# Editing a nanobody against a Planctomycetia DUF1801 domain-containing protein

Target, the DUF1801 domain-containing protein: MVDLDLRKLSAPIEALRPEIKQAYANLDRKWEAIADCLKPVPVAVSYAYFQDEGDFDCLVWQKWNGKKRICIQVNVFKQQSAYGGGDYETTTTPYEEWSAEQRAYMLRHVPGLFEAAEKQTREFIEQTKN

Starting nanobody, numbered sequentially along the chain: QVQLQESGGGLVQPGGSLRLSCAASGSTLNITMMGWYRQPPGKQREWVATIFNDGVTKYADSVKGRFAISRDNAKNTVYLQMNDLKPEDTAVYYCNAIKGGRNSWGQGTQVTVSS

Co-folded model of the target and the binder:
Amino acid sequence: MVDLDLRKLSAPIEALRPEIKQAYANLDRKWEAIADCLKPVPVAVSYAYFQDEGDFDCLVWQKWNGKKRICIQVNVFKQQSAYGGGDYETTTTPYEEWSAEQRAYMLRHVPGLFEAAEKQTREFIEQTKN
Amino acid sequence: QVQLQESGGGLVQPGGSLRLSCAASGSTLNITMMGWYRQPPGKQREWVATIFNDGVTKYADSVKGRFAISRDNAKNTVYLQMNDLKPEDTAVYYCNAIKGGRNSWGQGTQVTVSS
């Protein structure tokens, strides 16, 4: 049997601590900057980046605890067998609560969120004209 | 909170068409998506179509090419144009909206496709 030397096994990971800390700080700064760019957008925005039938995962710009924030919004339709109907279970998580892995992954969907934000903002402006 | 009212259901022959309407009242600001579900007799409610606030539309495979969802923001109304209707489209059709992470449902409108 191989004896596990956790100190020896973990040493290369421990040496990465400063770089890991900087990566977290960089991700936080990126998401803060992205949110700042969306502040002029006067309406809620939704960008569906995943779909399975009627279930949607969306990157959204919407009010959360009193101010607009970038969130992941997961919409899962659940059947209610007692009535034969159903209802959505919707979970909304602001970017501050995402894991570092999620913050890094979700950067790929930022262009889609901004495209959706532009379209919805243009539609809002048109409604104000006639 | 959004109040939703469906209309436009009825009896139609196979191959026929109907247009359902869903009028939203109350504040429509921050609605992120609206959609249609249906509940066939003796079955669970199933997804039909969704329209997002950026205008993107999505459809269940069973209705692609026959149904079209659209929106008139001036009237705060979402439509479902149903063409080439089949007996298996018989159901109560429900409108749904999601605003601020909370969903709302209409009371439903009956569509019956029968020869």
């Amino acid at each position: 049997m191989v004896d596990l030397d956790l100190r020896k096994l973990s040493a290369p990971i421990e040496a990465l601590r400063p770089e890991i800390k900087q990566a977290y700080a960089n991700l936080d700064r990126k998401w803060e900057a992205i949110a700042d760019c969306l502040k002029p957008v006067p309406v809620a925005v939704s960008y569906a980046y995943f779909q399975d039938e009627g279930d949607f995962d969306c990157l959204v710009w919407q009010k959360w605890n009193g101010k607009k924030r970038i969130c992941i919004q997961v919409n899962v339709f659940k059947q209610q067998s007692a009535y034969g109907g159903g209802d959505y279970e919707t979970t909304t998580t602001p970017y501050e609560e995402w894991s570092a892995e999620q913050r890094a992954y979700m950067l790929r969907h930022v262009p889609g969120l901004f495209e959706a934000a532009e379209k919805q903002t243009r539609e809002f402006i048109e409604q104000t004209k006639n | 909170q959004v109040q939703l009212q469906e209309s436009g259901g009825g009896l139609v022959q196979p191959g026929g068409s109907l247009r359902l309407s869903c009028a939203a009242s109350g504040s429509t600001l921050n609605i992120t998506m609206m959609g249609w579900y249906r509940q066939p007799p003796g079955k669970q409610r199933e997804w039909v179509a969704t329209i997002f606030n950026d205008g993107v539309t999505k459809y269940a495979d069973s209705v692609k090419g026959r149904f079209a969802i659209s929106r008139d923001n001036a009237k705060n109304t979402v439509y479902l144009q149903m063409n080439d209707l089949k007996p298996e489209d018989t159901a109560v059709y429900y409108c749904n909206a999601i605003k601020g992470g909370r969903n709302s449902w209409g009371q439903g409108t009956q569509v019956t496709v029968s020869s």

All structures and binding effects described here come from computation, and none is a laboratory measurement.

## 1. Leu29→Ile, Thr50→Ile, Phe52→Trp, Asn96→Thr

In the starting nanobody, the first parent, Phe52 in CDR2 rests on the target's Ala48 and Phe56, and Asn96 in CDR3 on its Tyr88. Leu29 and Thr50 have no consistent contact.

The variant is inferior by the score, so the parent stays. No reliable binding pose emerges. Tryptophan may be too bulky for the phenylalanine's spot, but any of the edits could be responsible.

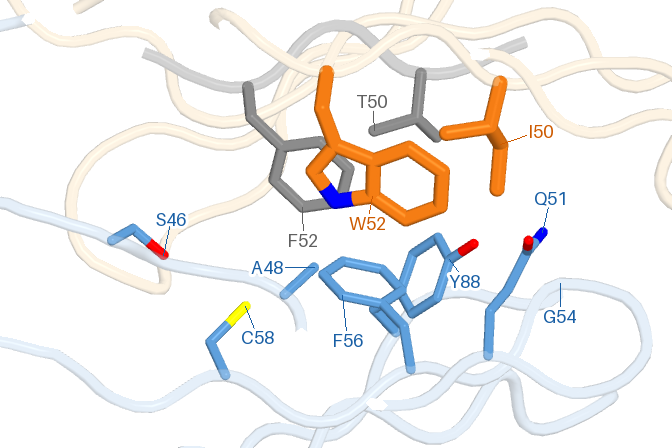
Phe52→Trp and Thr50→Ile, with old side chains in gray, new ones in orange and target residues, including Ala48 and Phe56, in blue. Each close-up shows one of several predicted models, with close polar atoms joined by dashes; the discussion ignores those that don't recur across predictions.

## 2. Met33→Trp, Asn53→Asp

Met33 in CDR1 lies against two target aromatics, Phe56 and Tyr88. Asn53 in CDR2 touches Gln120 on a target helix.

The modelled interaction gets weaker, and neither edit is kept. The nanobody cannot be placed with confidence. Possibly a rigid indole fits between those rings less easily than flexible methionine, though the new charge could also matter.

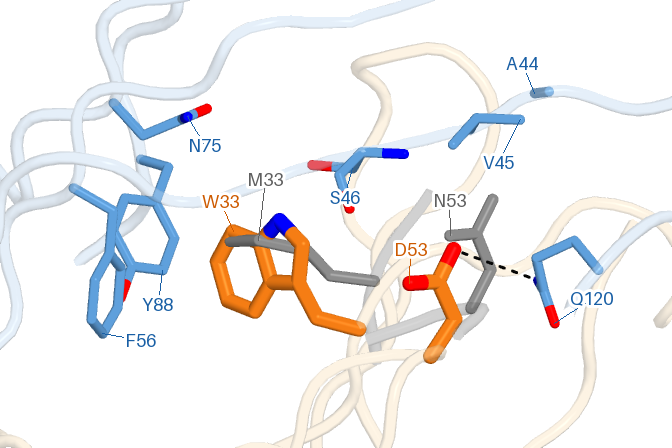
Asn53→Asp and Met33→Trp with target residues Phe56, Tyr88 and Gln120.

## 3. Asn30→Met, Met33→Val

Both edits are in CDR1, where Asn30 meets the target's loop residue Ala44 and Met33 meets its Phe56 and Tyr88.

By the score this pair is far inferior, and it is dropped. The pose is uncertain, but valine may be too short to reach the rings, and methionine at 30 gives up a polar amide.

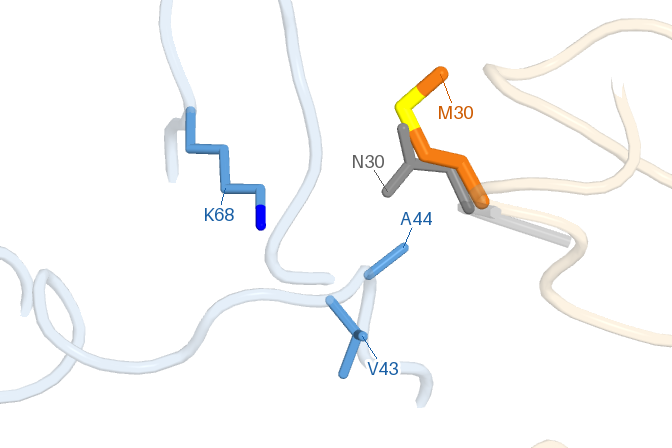
Asn30→Met laid onto the parent's pose, near the target's Val43, Ala44 and Lys68.

## 4. Lys58→Asn, Gly101→Ala

Lys58 in CDR2 leans on the target's Gln51. Gly101 in CDR3 only grazes its Gln73, Thr90 and Thr92.

The modelled interaction becomes much weaker, leaving the parent in place. With no dependable pose, there are no contacts to explain why such modest edits cost so much.

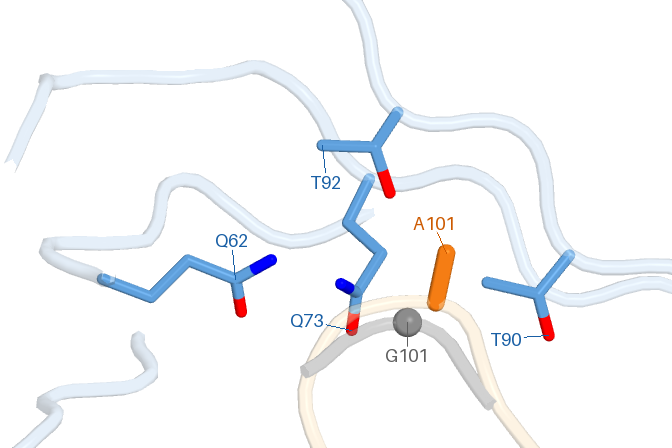
Gly101→Ala laid onto the parent's pose, with target residues Gln62, Gln73, Thr90 and Thr92.

## 5. Leu29→Arg, Phe52→Tyr, Asn53→Asp, Gly101→Ser

Phe52 covers the target's Ala48 and Phe56, and Asn53 touches its Gln120. Gly101 has only glancing contacts and Leu29 no steady ones.

This set is far inferior by the score and is discarded. It yields no trustworthy pose. Every edit adds polarity, and a hydroxyl at 52 might be costly to bury against a nonpolar patch.

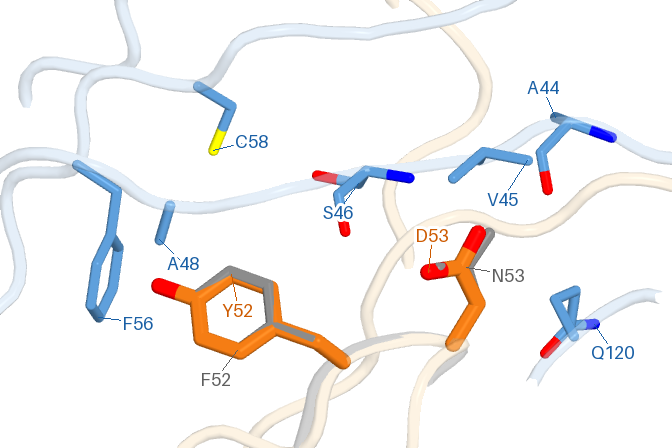
Phe52→Tyr and Asn53→Asp laid onto the parent's pose, near the target's Ala48, Phe56 and Gln120.

## 6. Thr32→Gly, Asn53→Leu, Gly100→Pro, Asn103→Gln

Thr32 in CDR1 sits on the target's Ser46, and Asn53 on its Gln120. In CDR3, Gly100 brushes the target's Gln62 and Gln73, while Asn103 hydrogen-bonds to its Asp87.

The modelled interaction weakens sharply, and the parent is retained. The binding geometry is unresolved. Glycine removes a contacting side chain, proline restricts the loop, and glutamine may overshoot the hydrogen bond, so several causes are plausible.

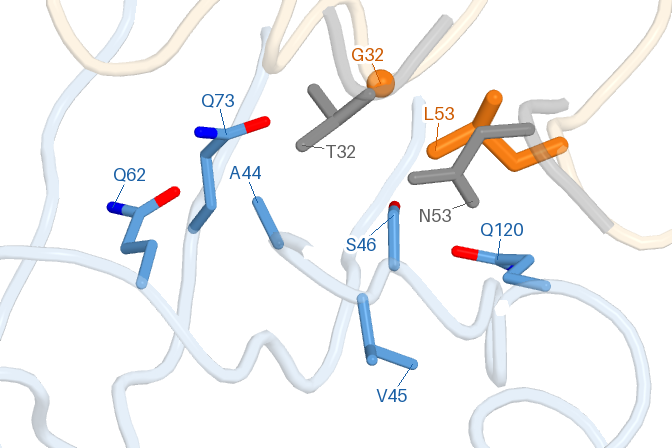
Asn53→Leu and Thr32→Gly with the target's Ser46 and Gln120.

## 7. Leu29→Phe, Gly101→Ala

Leu29 in CDR1 has no regular partner on the target, and Gly101 skims its Gln73, Thr90 and Thr92.

The result is inferior by the score, so nothing carries forward. No convincing pose is found. Since neither original residue makes firm contact, an effect on loop shape is one guess.

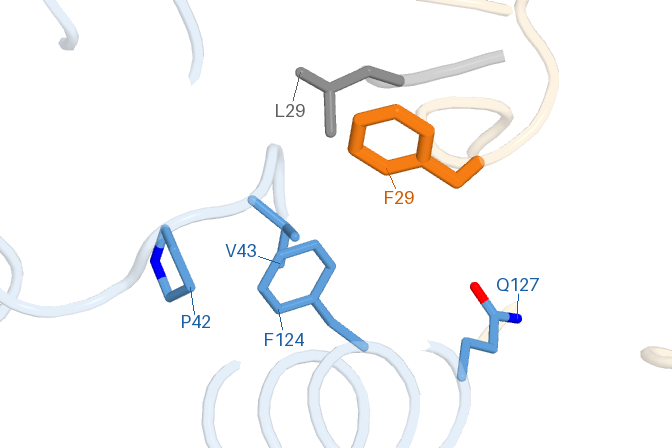
Leu29→Phe near target residues Val43, Phe124 and Gln127.

## 8. Leu29→Ala, Asn30→Gln, Phe52→Lys, Asn103→Asp

Asn30 touches the target's Ala44, Phe52 covers its Ala48 and Phe56, and Asn103 bonds to its Asp87. Leu29 lacks a steady contact.

A much weaker modelled interaction rules this variant out. Its placement is unreliable, but the chemistry suggests two problems: lysine brings charge to a hydrophobic patch, and Asp103 would face another carboxylate.

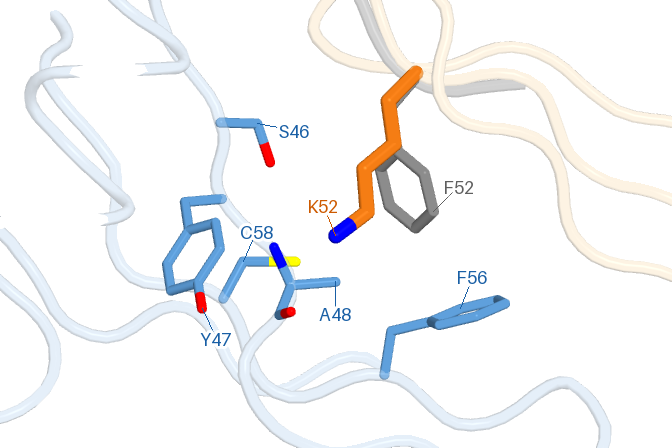
Phe52→Lys laid onto the parent's pose, with the target's Ser46, Ala48 and Phe56.

## 9. Thr32→Val, Ile98→Phe

Thr32 rests on the target's Ser46. Ile98 in CDR3 contacts only its Tyr88.

The variant is far superior by the score and becomes the parent, carrying both edits forward. Val32 keeps the Ser46 contact, while Phe98 reaches the target's Phe56 and Asn75 as well as Tyr88. Elsewhere, the backbone of binder Asn53 gains a hydrogen bond to target Lys119, and binder Asn96 leaves Tyr88.

The larger ring probably fills space on the target's strands that isoleucine leaves empty. Valine, which swaps threonine's hydroxyl for a methyl, may also contribute, and the two effects cannot be separated.

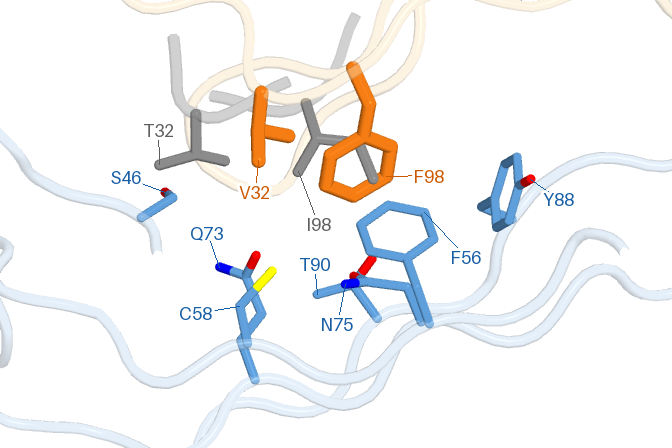
Ile98→Phe and Thr32→Val with target residues Ser46, Phe56, Asn75 and Tyr88.

## 10. Asn30→Asp, Asn53→Gln, Gly100→Glu, Gly101→Ala

In this parent, Asn30 hydrogen-bonds to the backbone of target Ala44 and touches Gln120. Asn53 bonds through its own backbone to target Lys119. Gly100 just brushes the target's Gln73, and Gly101 its Gln73 and Thr90.

The modelled interaction gets stronger, and all four edits pass into the new parent. Asp30 contacts the target's Ala44, Val45, Ser46 and Gln120. It hydrogen-bonds to the backbone of Val45 and Ser46, to the Ser46 side chain and, through its own backbone, to Gln120. Gln53 keeps the Lys119 bond, Glu100 settles against target Ala44 and Gln62, and Ala101 remains peripheral. Binder Leu29 now meets target Gln127.

A carboxylate suits exposed backbone NH groups and a serine hydroxyl, while Glu100 adds surface that glycine cannot offer. Either could help, but the gain belongs to the set.

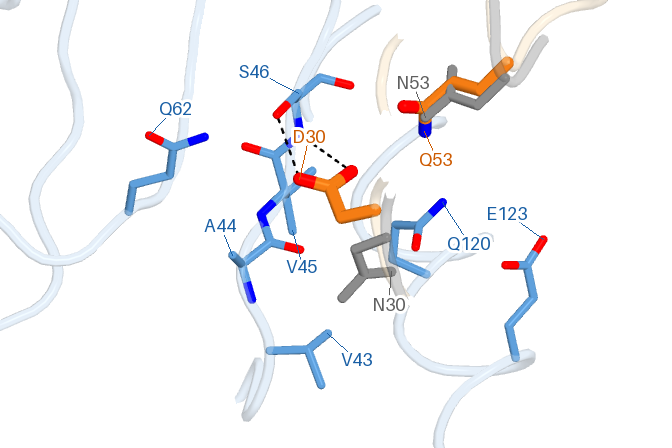
Asn30→Asp and Asn53→Gln with the target's Ala44, Val45, Ser46 and Gln120.

## 11. Asp30→Ser, Gln53→Asn, Thr57→Ile, Ala101→Gly

Asp30 holds the network around target Val45 and Ser46, and Gln53 makes the backbone bond to target Lys119. Thr57 in CDR2 has no stable contact, and Ala101 only faint ones.

The modelled interaction is essentially unchanged, so the parent stays. Ser30 makes just a bond to the backbone of target Ala44, Asn53 preserves the Lys119 bond, and Ile57 finds no partner. The Gly101 backbone bonds to target Gln73, and binder Arg45 trades its contact with target Phe77 for a bond to Gly86.

These gains may offset the losses. Evidently the Asp30 network is not indispensable.

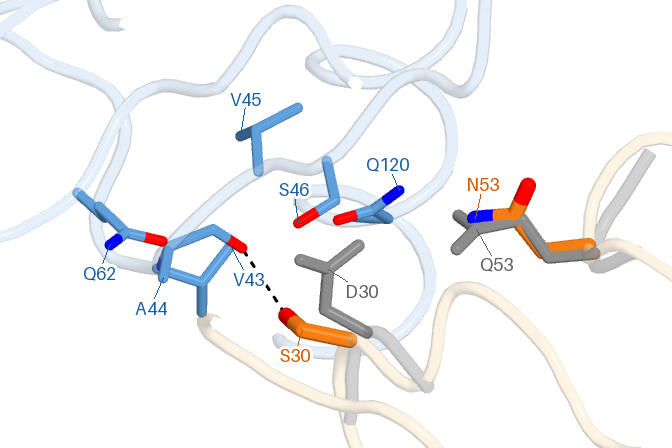
Asp30→Ser and Gln53→Asn near target residues Ala44, Val45, Ser46 and Gln120.

## 12. Leu29→Val, Asp30→Tyr, Phe52→Tyr, Glu100→Ser

Leu29 in the parent nestles against the target's helical Glu123, Phe124 and Gln127, next to Asp30 and its hydrogen bonds. Phe52 covers target Ala48, Gln51 and Phe56, and Glu100 meets Ala44 and Gln62.

The score marks this variant as far inferior, and it is set aside. Val29 only grazes Gln127, Tyr30 touches target Val43 and Gln120 without hydrogen bonds, and Ser100 makes only slight contact. Tyr52 keeps the same partners. The cost probably reflects contacts thinning at several places at once.

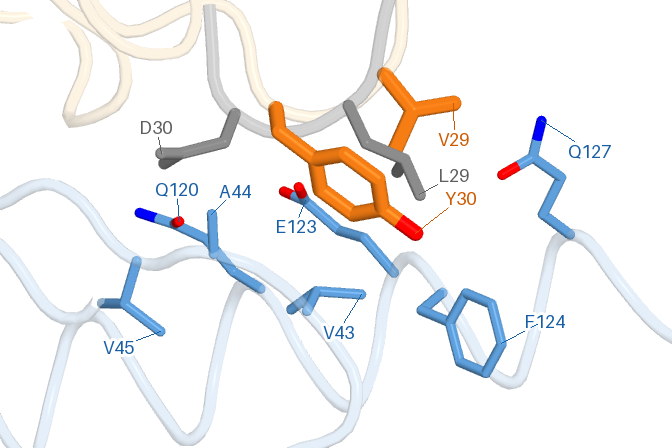
Asp30→Tyr and Leu29→Val with the target's Val43, Gln120, Phe124 and Gln127.

## 13. Leu29→Ser, Met33→Lys, Gln53→Leu, Lys58→Ser

Leu29 sits on the target helix and Met33 on the target's Phe56 and Tyr88. Gln53 bonds to its Lys119, and Lys58 now scarcely reaches its Gln51.

The modelled interaction is much weaker, and the parent stands. Lys33 keeps both aromatic contacts and bonds to Tyr88, and Ser58 bonds to Gln51. However, Ser29 and Leu53 nearly lose the helix, Asp30 lets go of target Val45, and binder Asp61 comes close to the like-charged target Glu53. The new bonds apparently cannot repay lost packing and unfavorably placed charges.

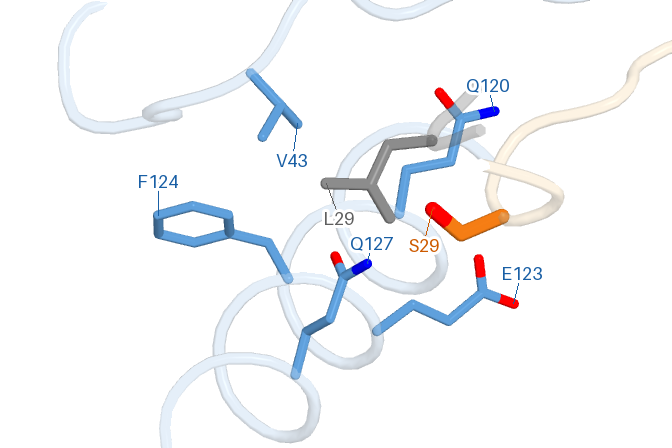
Leu29→Ser facing target residues Glu123, Phe124 and Gln127.

## 14. Thr28→Arg, Val32→Asn, Phe98→Tyr, Ala101→Asn

Val32 contacts the target's Ser46 and Phe56, and Phe98 spans its Phe56, Asn75, Tyr88 and Thr90. Thr28 in CDR1 and Ala101 touch the target only lightly.

Far inferior by the score, the variant is not kept. The pose shifts, Asn32 has no steady contact, and Tyr98 retains only Phe56 while bonding to target Gln73. Arg28 and Asn101 stay marginal. Polar groups at 32 and 98 may pull those residues off the aromatic patch.

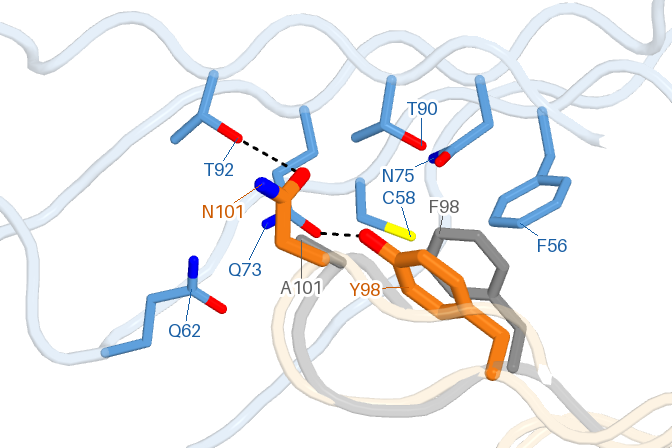
Phe98→Tyr and Ala101→Asn with the target's Phe56, Gln73, Asn75 and Thr90.

## 15. Asp30→Asn, Phe98→Val

Asp30 bonds to the target's Val45, Ser46 and Gln120, while Phe98 bridges its Phe56, Asn75, Tyr88 and Thr90.

The modelled interaction weakens greatly, so both parent residues remain. Asn30 touches only Gln120 and Val98 only Phe56, although binder Gln53 gains a bond to Gln120. Since variant 11 tolerates losing Asp30, the missing ring is the likelier cause, though it is not tested alone.

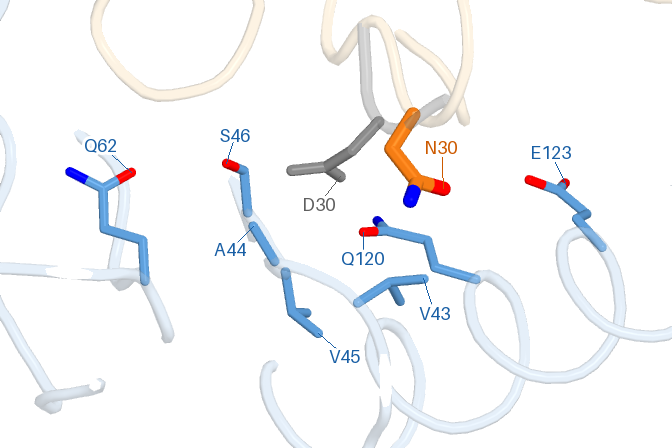
Asp30→Asn near target residues Ala44, Val45, Ser46 and Gln120.

## 16. Leu29→Val, Phe98→Lys

These edits replace the leucine on the target's Glu123, Phe124 and Gln127, and the ring beside its Phe56 and Tyr88.

By the score the pair is far inferior, and the parent continues. Val29 hardly reaches the helix. Lys98 touches Phe56 and hydrogen-bonds to target Asn75 and Thr90, but loses Tyr88, and Asp30 sheds its bonds to the target backbone. Polar bonds seem a poor substitute for hydrophobic bulk here.

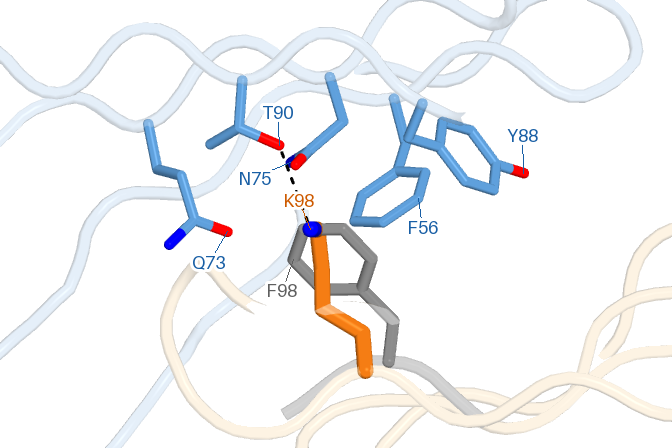
Phe98→Lys with the target's Phe56, Asn75, Tyr88 and Thr90.

## 17. Ala101→Thr, Asn103→Ile

In CDR3, Ala101 skims the target's Gln62, Gln73, Thr90 and Thr92. Asn103 hydrogen-bonds to its Asp87 and leans on Tyr88.

The modelled interaction turns out much weaker, and both edits are dropped. Thr101 remains marginal, and Ile103 keeps Tyr88 but cannot bond to Asp87. Binder Phe98 also loses Tyr88, and Val32 loses target Phe56. The asparagine may help hold CDR3 in position, although two β-branched residues could also distort the loop.

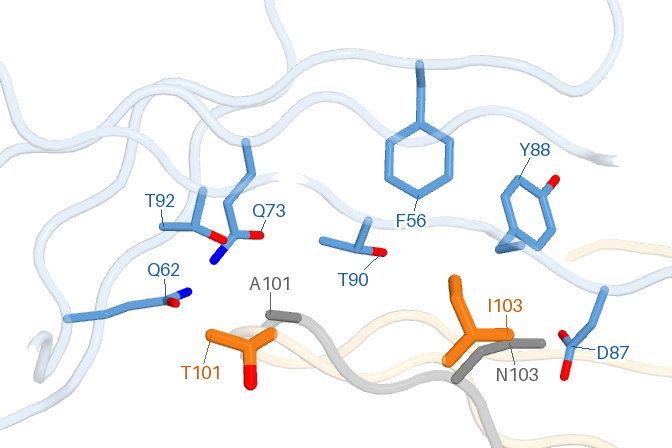
Asn103→Ile and Ala101→Thr with target residues Gln73, Asp87, Tyr88 and Thr90.

## 18. Phe52→Tyr, Phe98→Thr

Both phenylalanines touch the target's Phe56. Phe52 also covers its Ala48 and Gln51, and Phe98 its Asn75, Tyr88 and Thr90.

This variant is far inferior by the score and leaves the parent unchanged. No credible pose is obtained. Tyr52 keeps its contacts in variant 12, so the small, polar Thr98 is the stronger suspect.

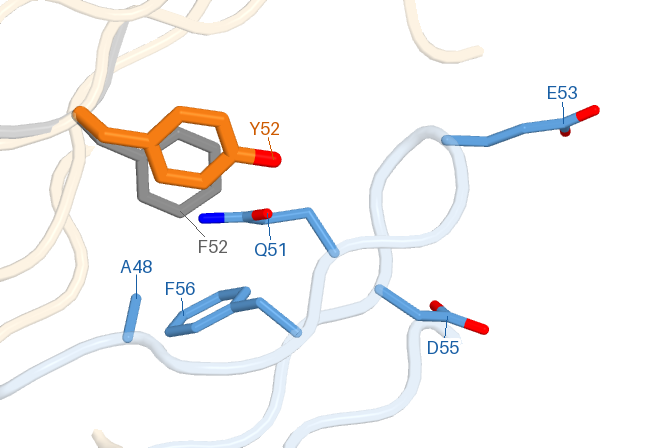
Phe52→Tyr laid onto the parent's pose, near the target's Ala48, Gln51 and Phe56.

## What the predictions favor

The best design is variant 10, carrying Asn30→Asp, Thr32→Val, Asn53→Gln, Ile98→Phe, Gly100→Glu and Gly101→Ala. It is far superior to the start by the score, and its predicted interface is confident.

Final sequence: QVQLQESGGGLVQPGGSLRLSCAASGSTLDIVMMGWYRQPPGKQREWVATIFQDGVTKYADSVKGRFAISRDNAKNTVYLQMNDLKPEDTAVYYCNAFKEARNSWGQGTQVTVSS

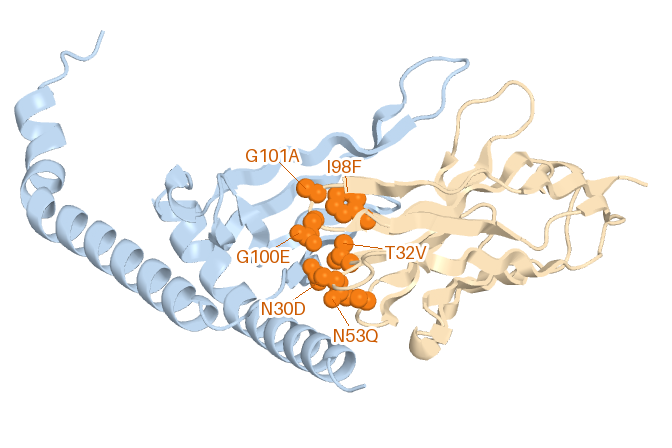
The whole final complex, with the target pale blue, the binder pale orange and side chains that differ from the start as orange spheres.

Above all, the predictions favor nonpolar packing around the target's Phe56 and Tyr88, supplied by the binder's Phe98, Met33, Phe52 and Val32. Every variant that replaces Phe98 fares far worse, although each includes other edits.

Around that center, they favor a leucine at binder position 29 to reach the target helix, and an asparagine at 103 to bond with target Asp87. Asp30 complements the target's Val45 and Ser46, though serine is tolerated in one combination, and Glu100 adds contact with its Ala44 and Gln62. Position 53 bonds through its backbone and accepts asparagine or glutamine, while 101 accepts alanine or glycine.

The unedited framework also carries the interface. Binder Tyr37, Arg45 and Trp105 surround target Phe77, with Tyr37 bonding to target Tyr88 and Trp105 to Asp87. Binder Gln44 meets target Gln79, and Trp47 lies on target Glu53 and Gly54.

The predictions argue against shortening Leu29, putting charged or polar groups on the aromatic patch, removing the partner of target Asp87, or giving up broad packing for an extra hydrogen bond.